A glutamate on one of the target's helices stands out at this site, a negative charge beside the stretches of backbone that pair with the binder's strands. The target is a Nudix hydrolase domain-containing protein from Spirurina, possibly a single domain of it, and the binder is a 63-residue minibinder. All structures and binding effects here are computed, and only experiments could confirm them.

Target sequence: MSSVNFLSFSAVYITKVRLLDENINKKWNEINWSKYPISMGETIELCAGLVDKPNVSKRKHMQEEILEECGYNVDETEIHSIKTFVTGVGSSGALQELFYAEIDEMMKVSEGGGVDSEKINKIFMTIPEAQKYCDQKEVPSSSGMLYGLMWFFKNRM

Starting binder sequence: MTLAELREWLRRAREELGDDDEDGREYVIEVRLRSAFDPDAQAAAAGDGERLSALIVRPRPRR

The predicted pose of the binder on its target:
Amino acid sequence: MSSVNFLSFSAVYITKVRLLDENINKKWNEINWSKYPISMGETIELCAGLVDKPNVSKRKHMQEEILEECGYNVDETEIHSIKTFVTGVGSSGALQELFYAEIDEMMKVSEGGGVDSEKINKIFMTIPEAQKYCDQKEVPSSSGMLYGLMWFFKNRM
Amino acid sequence: MTLAELREWLRRAREELGDDDEDGREYVIEVRLRSAFDPDAQAAAAGDGERLSALIVRPRPRR
Repeated sequence: MSSVNFLSFSAVYITKVRLLDENINKKWNEINWSKYPISMGETIELCAGLVDKPNVSKRKHMQEEILEECGYNVDETEIHSIKTFVTGVGSSGALQELFYAEIDEMMKVSEGGGVDSEKINKIFMTIPEAQKYCDQKEVPSSSGMLYGLMWFFKNRM
Repeated sequence: MTLAELREWLRRAREELGDDDEDGREYVIEVRLRSAFDPDAQAAAAGDGERLSALIVRPRPRR
């Protein structure tokens, strides 16, 4: 990993460090960034990716991402669009499309994990665990993940 | 949240919930930990493309 300035860190990490009581009134250059582990910026998220191939459909992108990250070969016809919504409200205006897919053991072809597989870990939650997770006062996840779980609780339970 | 912290959170949650709803009839929601250095997260924050995500569920067969 190259020597990296602060512009390479996630906004979550930067925000969490800046909002600590000890830092709330400090300027950027007054914060001892080396004191705070990068893991403070980690979040729990759904399988995700970007639309970055011009001749590939969104479902095909999603299929490829599920295969790479999670290790399941899910047929495109079984990857169902739930909703598209704005995620970059105060910034880029970026869109996010959320999908739903059911998997079984017959679809598994690898452990997934992408590049550096041990750093992208699959975590299983039971439905009651996911409900309890969403009930936390502070949830270390994107609103898109929370919406996906709440959509499931409303529509598929 | 680190992976170790998440695994401990889940361990505690399982103790509190017990096993009444888990006897082989449970949907399993597969989620992942996203690193602070994830290039896709950085690109999405910069608005470089449309983002896709999938809720992935491994349902148990119904009787």

That glutamate is target E69, which begins in a salt bridge with binder R32. The binder's first helix lies against target I123, E129 and K132, and both its strands form backbone hydrogen bonds with the target. Each variant is made from, and compared with, the template, meaning the best design so far. Mutations are always in the binder.

## Variant 1: F37→D

F37→D ranks about the same as the starting template. The loop phenylalanine rests on target F9 and I38, while aspartate keeps only F9. Giving up the ring costs no evident rank, so this hydrophobic contact seems to contribute little.

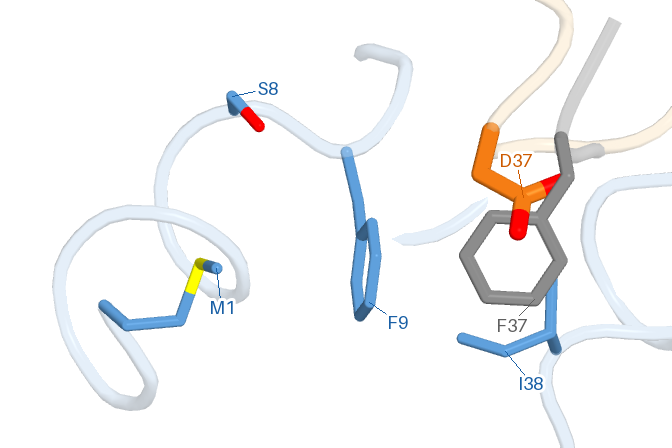
F37→D near target S8, F9 and I38, with the old side chain gray, the new one orange and target residues blue. In every panel, a dashed line is a polar contact in that particular model; some don't hold up in repeat predictions, and the text doesn't count them.

## Variant 2: R32→K + Q42→S

With R32→K + Q42→S, predicted affinity is essentially unchanged. In the first strand, lysine preserves the salt bridge to target E69 and the contact with I120, but loses L46 and the backbone bond to E45. Binder Q42, in the second helix, only grazes the target, and serine makes no lasting contact.

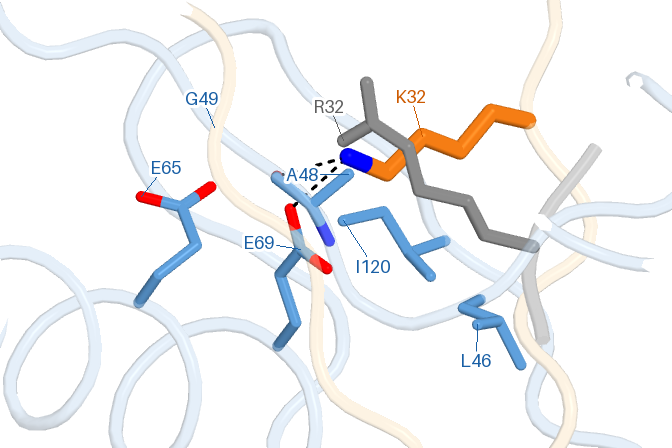
R32→K near target L46, E69 and I120, with the old binder overlaid on the new pose.

## Variant 3: R51→K

R51→K leaves the ranking where it was. Both residues bond through the backbone to target L95 and E97 and lie against Q96. This second-strand position works largely through its main chain, which probably explains why either long, basic side chain serves.

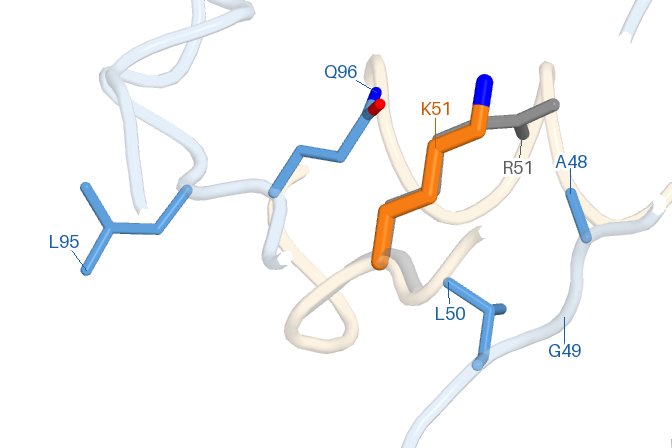
R51→K beside target L95 and Q96.

## Variant 4: L52→Y

L52→Y ranks level with the template. The second-strand leucine sits among target V51, K58, H61, M62 and F99. Tyrosine gives up K58 and F99 but reaches A48, L50 and E65, keeping the backbone bond to target G49. The larger ring apparently trades contacts without a net gain.

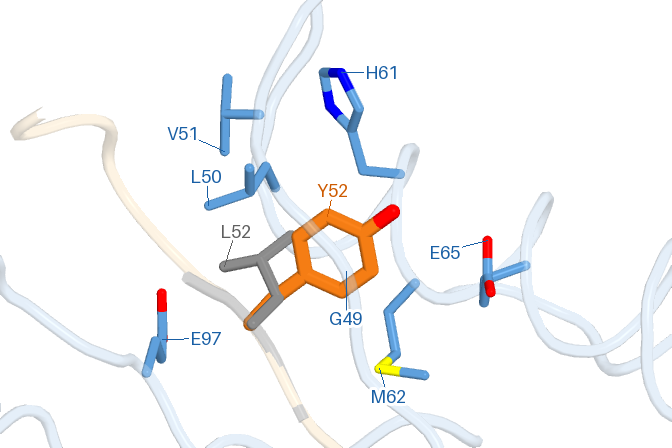
L52→Y among target L50, V51, H61, M62 and E65.

## Variant 5: D40→N

Predicted affinity holds steady with D40→N. The aspartate, in the second helix, lies near the like charges of target E65 and E69, whereas neutral asparagine has no consistent partner. Removing that repulsion might be expected to help, but neither this nor new backbone bonds from binder M1 and A36 shifts the rank.

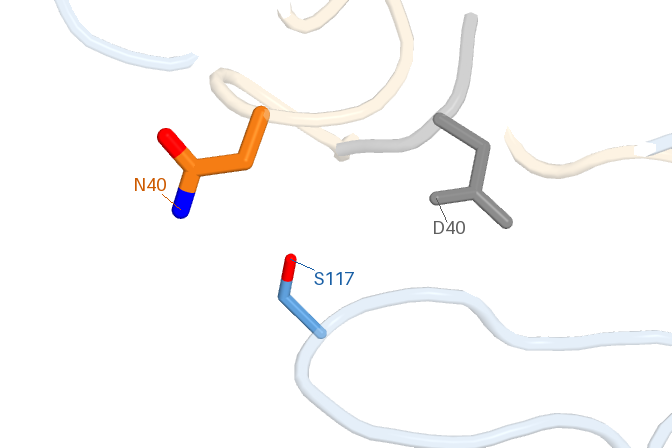
D40→N with target S117, the old binder overlaid on the new pose.

## Variant 6: T2→N

T2→N makes no real difference to the rank. Threonine and asparagine, both small and polar, touch target S39 from the binder's N-terminal loop. Binder M1 gains a backbone bond to S39, while binder L33 loses touch with target E42.

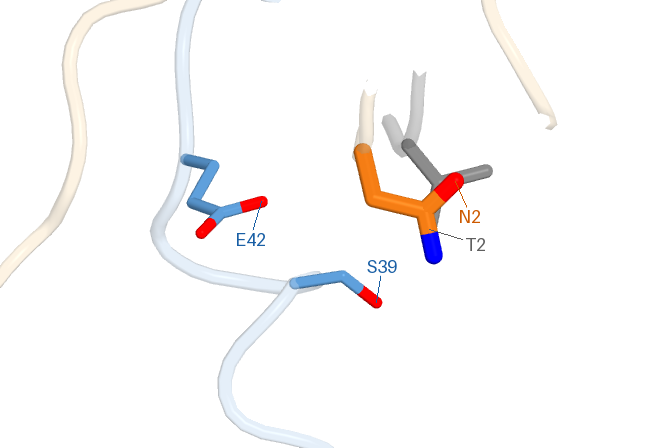
T2→N next to target S39 and E42.

## Variant 7: L3→I

For L3→I, predicted affinity stays about the same. Leucine, at the start of the first helix, meets target N121 and I123, and isoleucine meets only I123. The retained hydrophobic contact may be the more useful one.

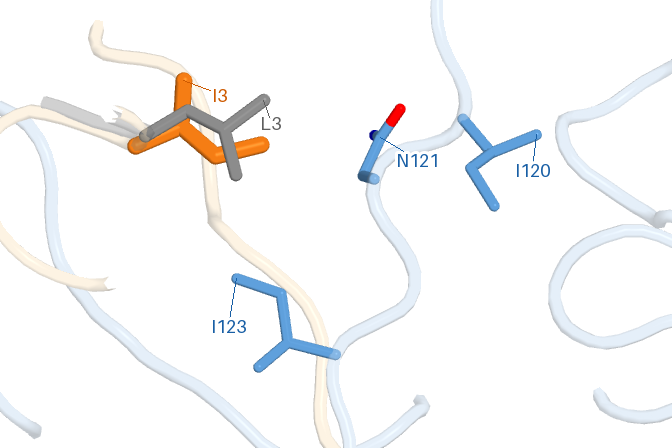
L3→I by target I120, N121 and I123.

## Variant 8: E30→D

E30→D ranks alongside the template. This first-strand residue lies against target F124 before and after. Shortening the side chain preserves both its charge and its partner, consistent with the flat result.

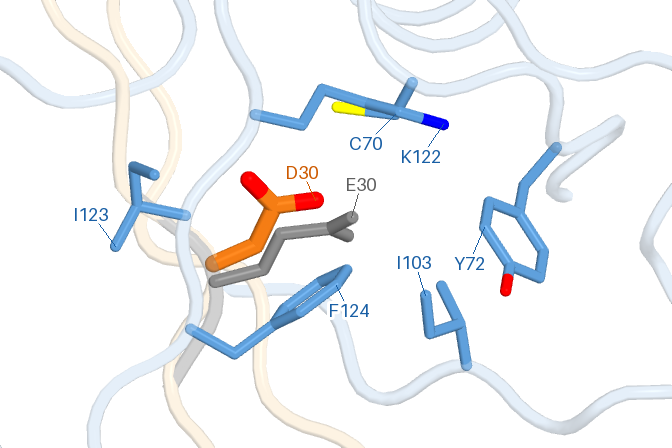
E30→D near target K122, I123 and F124.

## Variant 9: M1→Y + R34→N

M1→Y + R34→N ranks neither better nor worse. The terminal tyrosine keeps target P140 but loses methionine's contact with I44 and backbone bond to E42. In the loop after the first strand, asparagine gives up arginine's backbone bond to target T43 and contact with E45, which binder R32 now touches. The template remains the starting design.

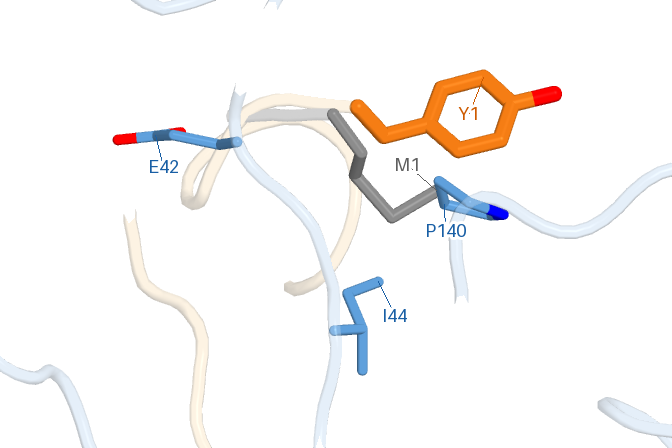
M1→Y beside target E42, I44 and P140.

## Variant 10: F37→A

F37→A has no appreciable effect on predicted affinity. Alanine leaves target F9 and I38 and merely brushes S8. Together with the aspartate variant, this suggests that the loop does not need an aromatic ring here.

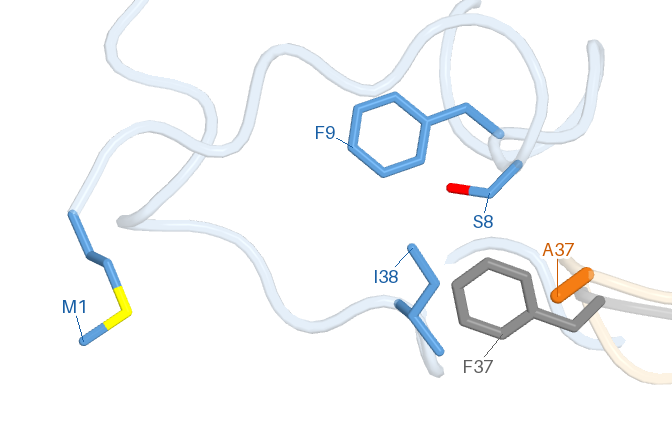
F37→A near target S8, F9 and I38.

## Variant 11: L33→R + G49→R

L33→R + G49→R ranks better and becomes the template. L33, ending the first strand, lies against target E42 and I44 and bonds to the backbone of N121, whereas arginine only skims E42, K119 and N121. In the loop before the second strand, glycine hardly reaches target L50, but arginine rests on both L50 and D52, an acidic neighbor that should suit its charge.

The first strand also appears to slide along the target. Binder Y27 now pairs with the backbone of M125 instead of I127, and binder E30 moves next to C47 and E69. Binder R25 gains a hydrogen bond to the backbone of target R156. Since the mutations arrive together, neither can be credited alone.

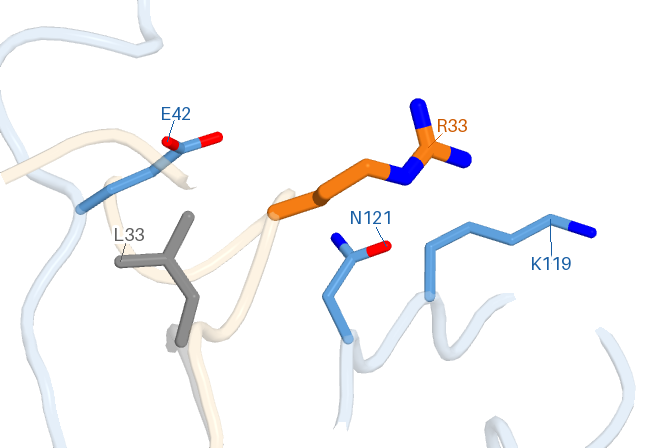
L33→R near target E42, K119 and N121, with the old binder overlaid on the new pose.

## Variant 12: I56→M

I56→M ranks about even with the new template. In the second strand, methionine retains isoleucine's contacts with target C47, I66 and I103 and extends to C70. This nonpolar patch seems to accept either shape, with no reward for the extra reach.

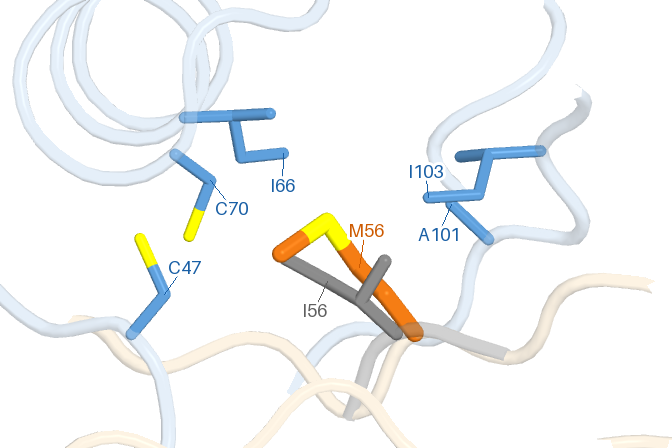
I56→M among target C47, I66, C70 and I103.

## Variant 13: W9→K

With W9→K, predicted affinity decreases sharply. The first-helix tryptophan lies against target K132, Y133 and Q136 and hydrogen-bonds to Q136. The lysine variant yields no reliable pose, so its contacts cannot be read. Loss of the broad ring is a plausible cause, perhaps compounded by a positive charge near K132.

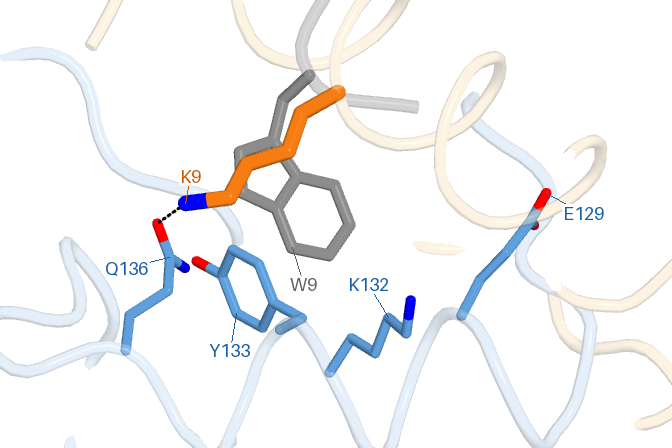
W9→K with target E129, K132, Y133 and Q136.

## Variant 14: R33→A + Q42→R

The rank barely moves with R33→A + Q42→R. Position 33 is only lightly engaged with either side chain, and binder position 42 still just grazes target L7. Binder R25 loses its hold on target I127 and R156. R33 therefore looks dispensable in this template, although the second mutation could mask a loss.

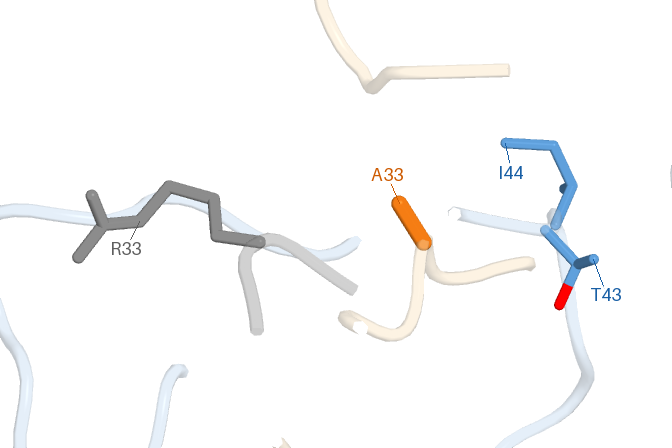
R33→A near target T43 and I44, with the old binder overlaid on the new pose.

## Variant 15: E30→Q

Predicted affinity increases with E30→Q, and the mutation is carried forward. In this template, binder E30 sits close to the like charge of target E69. Glutamine keeps the backbone bond to E45 and the contacts with C47 and I120, and it hydrogen-bonds to E69. An amide of similar size thus turns repulsion into a favorable contact, the likely source of the gain. The earlier E30→D kept the charge and was tested where this position faced F124.

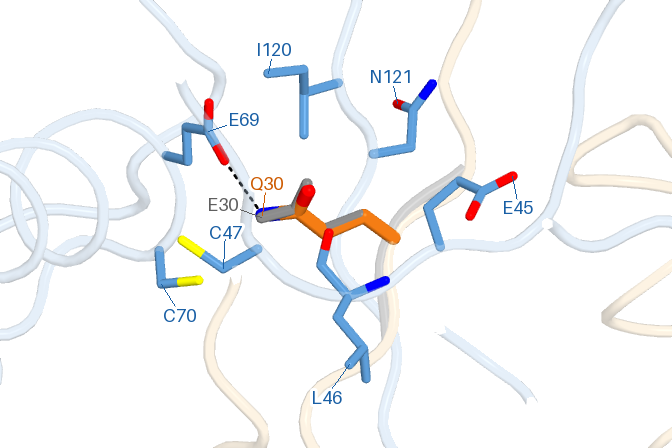
E30→Q beside target E45, C47, E69 and I120.

## Variant 16: R58→Y

R58→Y ranks worse, so the template stands. At the end of the second strand, both side chains lie against target I103 and F124, but only arginine forms a salt bridge with E105. Losing that charge pair probably matters. Binder Y27, V28 and I29 also shed contacts with target T126, C70 and M145, respectively.

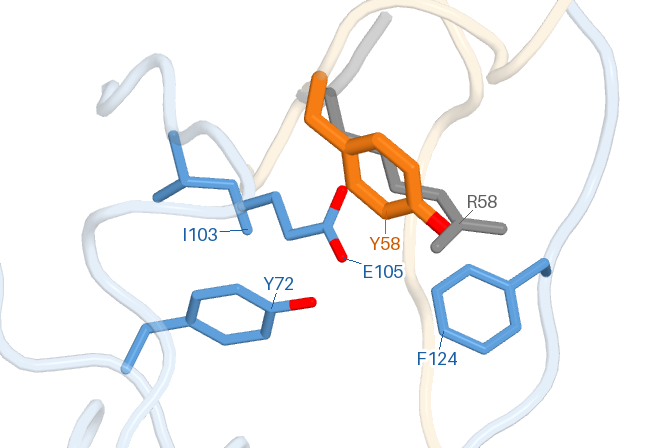
R58→Y near target I103, E105 and F124.

## Variant 17: Y27→F

Y27→F increases predicted affinity and gives the next template. The first-strand ring keeps its contacts with target T126, I127, A130, L149 and F152, along with the backbone bond to M125, and now reaches F153. Such a nonpolar pocket plausibly prefers a ring without a hydroxyl, which is costly to bury without a partner. Farther away, binder R32 gains a salt bridge with target E45, which may also contribute.

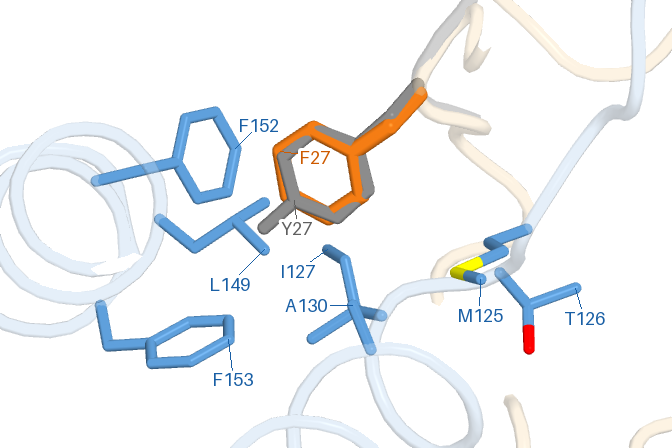
Y27→F among target I127, A130, L149, F152 and F153.

## Variant 18: A54→V

A54→V brings no clear change in rank. In the second strand, valine adds contacts with target C47, I66 and Y100 to alanine's M62 and F99. Its binder neighbors L52 and L55 lose target H61 and W151, respectively, so the added bulk may simply redistribute the packing.

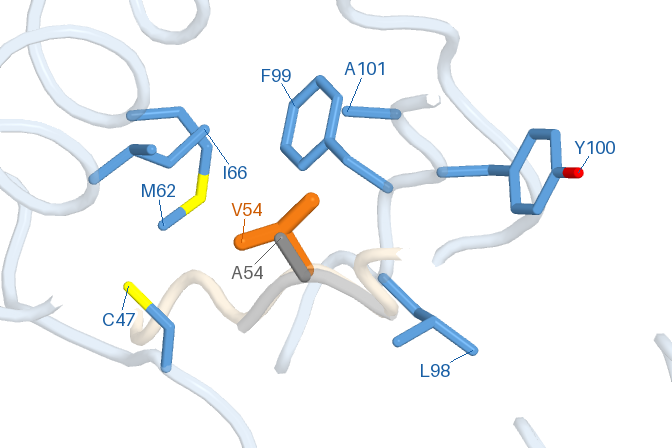
A54→V among target C47, M62, I66, F99 and Y100.

## Variant 19: W9→V

W9→V ranks worse and is not kept. Valine scarcely reaches target Q136, losing tryptophan's hydrogen bond there and its contacts with K132 and Y133. Binder R14, on the same helix, loses contacts with target F124 and E129. Since uncharged valine and charged lysine both lower predicted affinity, the missing indole ring is the likely common cause.

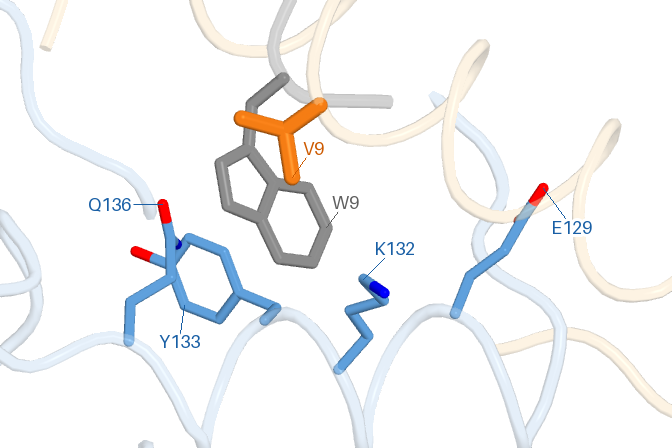
W9→V with target E129, K132, Y133 and Q136.

## What the predictions favor

The best design combines Y27→F + E30→Q + L33→R + G49→R. It ranks far better than the start, and its interface is predicted with confidence.

Final binder sequence: MTLAELREWLRRAREELGDDDEDGREFVIQVRRRSAFDPDAQAAAAGDRERLSALIVRPRPRR

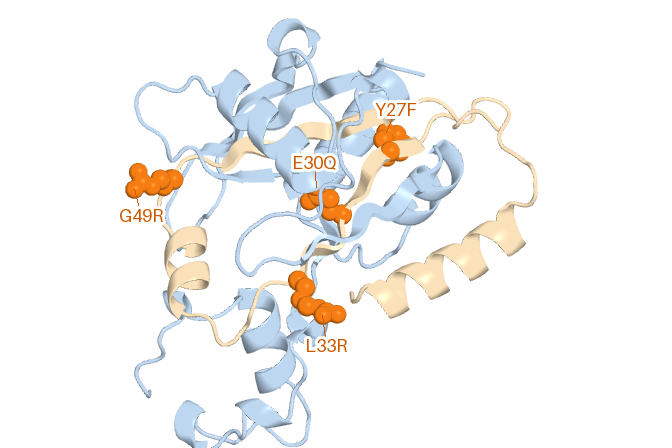
The final complex, with the target pale blue, the binder pale orange and side chains that differ from the start as orange spheres.

The predictions favor two binder strands paired with the target's backbone, supported by the first helix. Along that helix, position 9 calls for tryptophan against target K132, Y133 and Q136. In the first strand, position 27 favors phenylalanine in the pocket lined by target L149, F152 and F153. Target E69 is best met by a neutral amide at binder position 30, with R32 alongside bridging target E45, E69 and E118.

The second strand lays hydrophobic residues at positions 52 and 54 through 57 on the target, with some freedom of size at 52, 54 and 56, and ends in an arginine at 58 for target E105. Arginines at binder positions 33 and 49 help as a pair, and in the final model they meet target E42 and D52, though their separate contributions are unresolved. Binder positions 2, 3, 37, 40 and 51 tolerate the changes tried in the starting design.

The predictions argue against replacing the indole at position 9 with lysine or valine, placing an acid at 30 when it faces target E69, keeping the hydroxyl at 27, or trading the positive charge at 58 for tyrosine.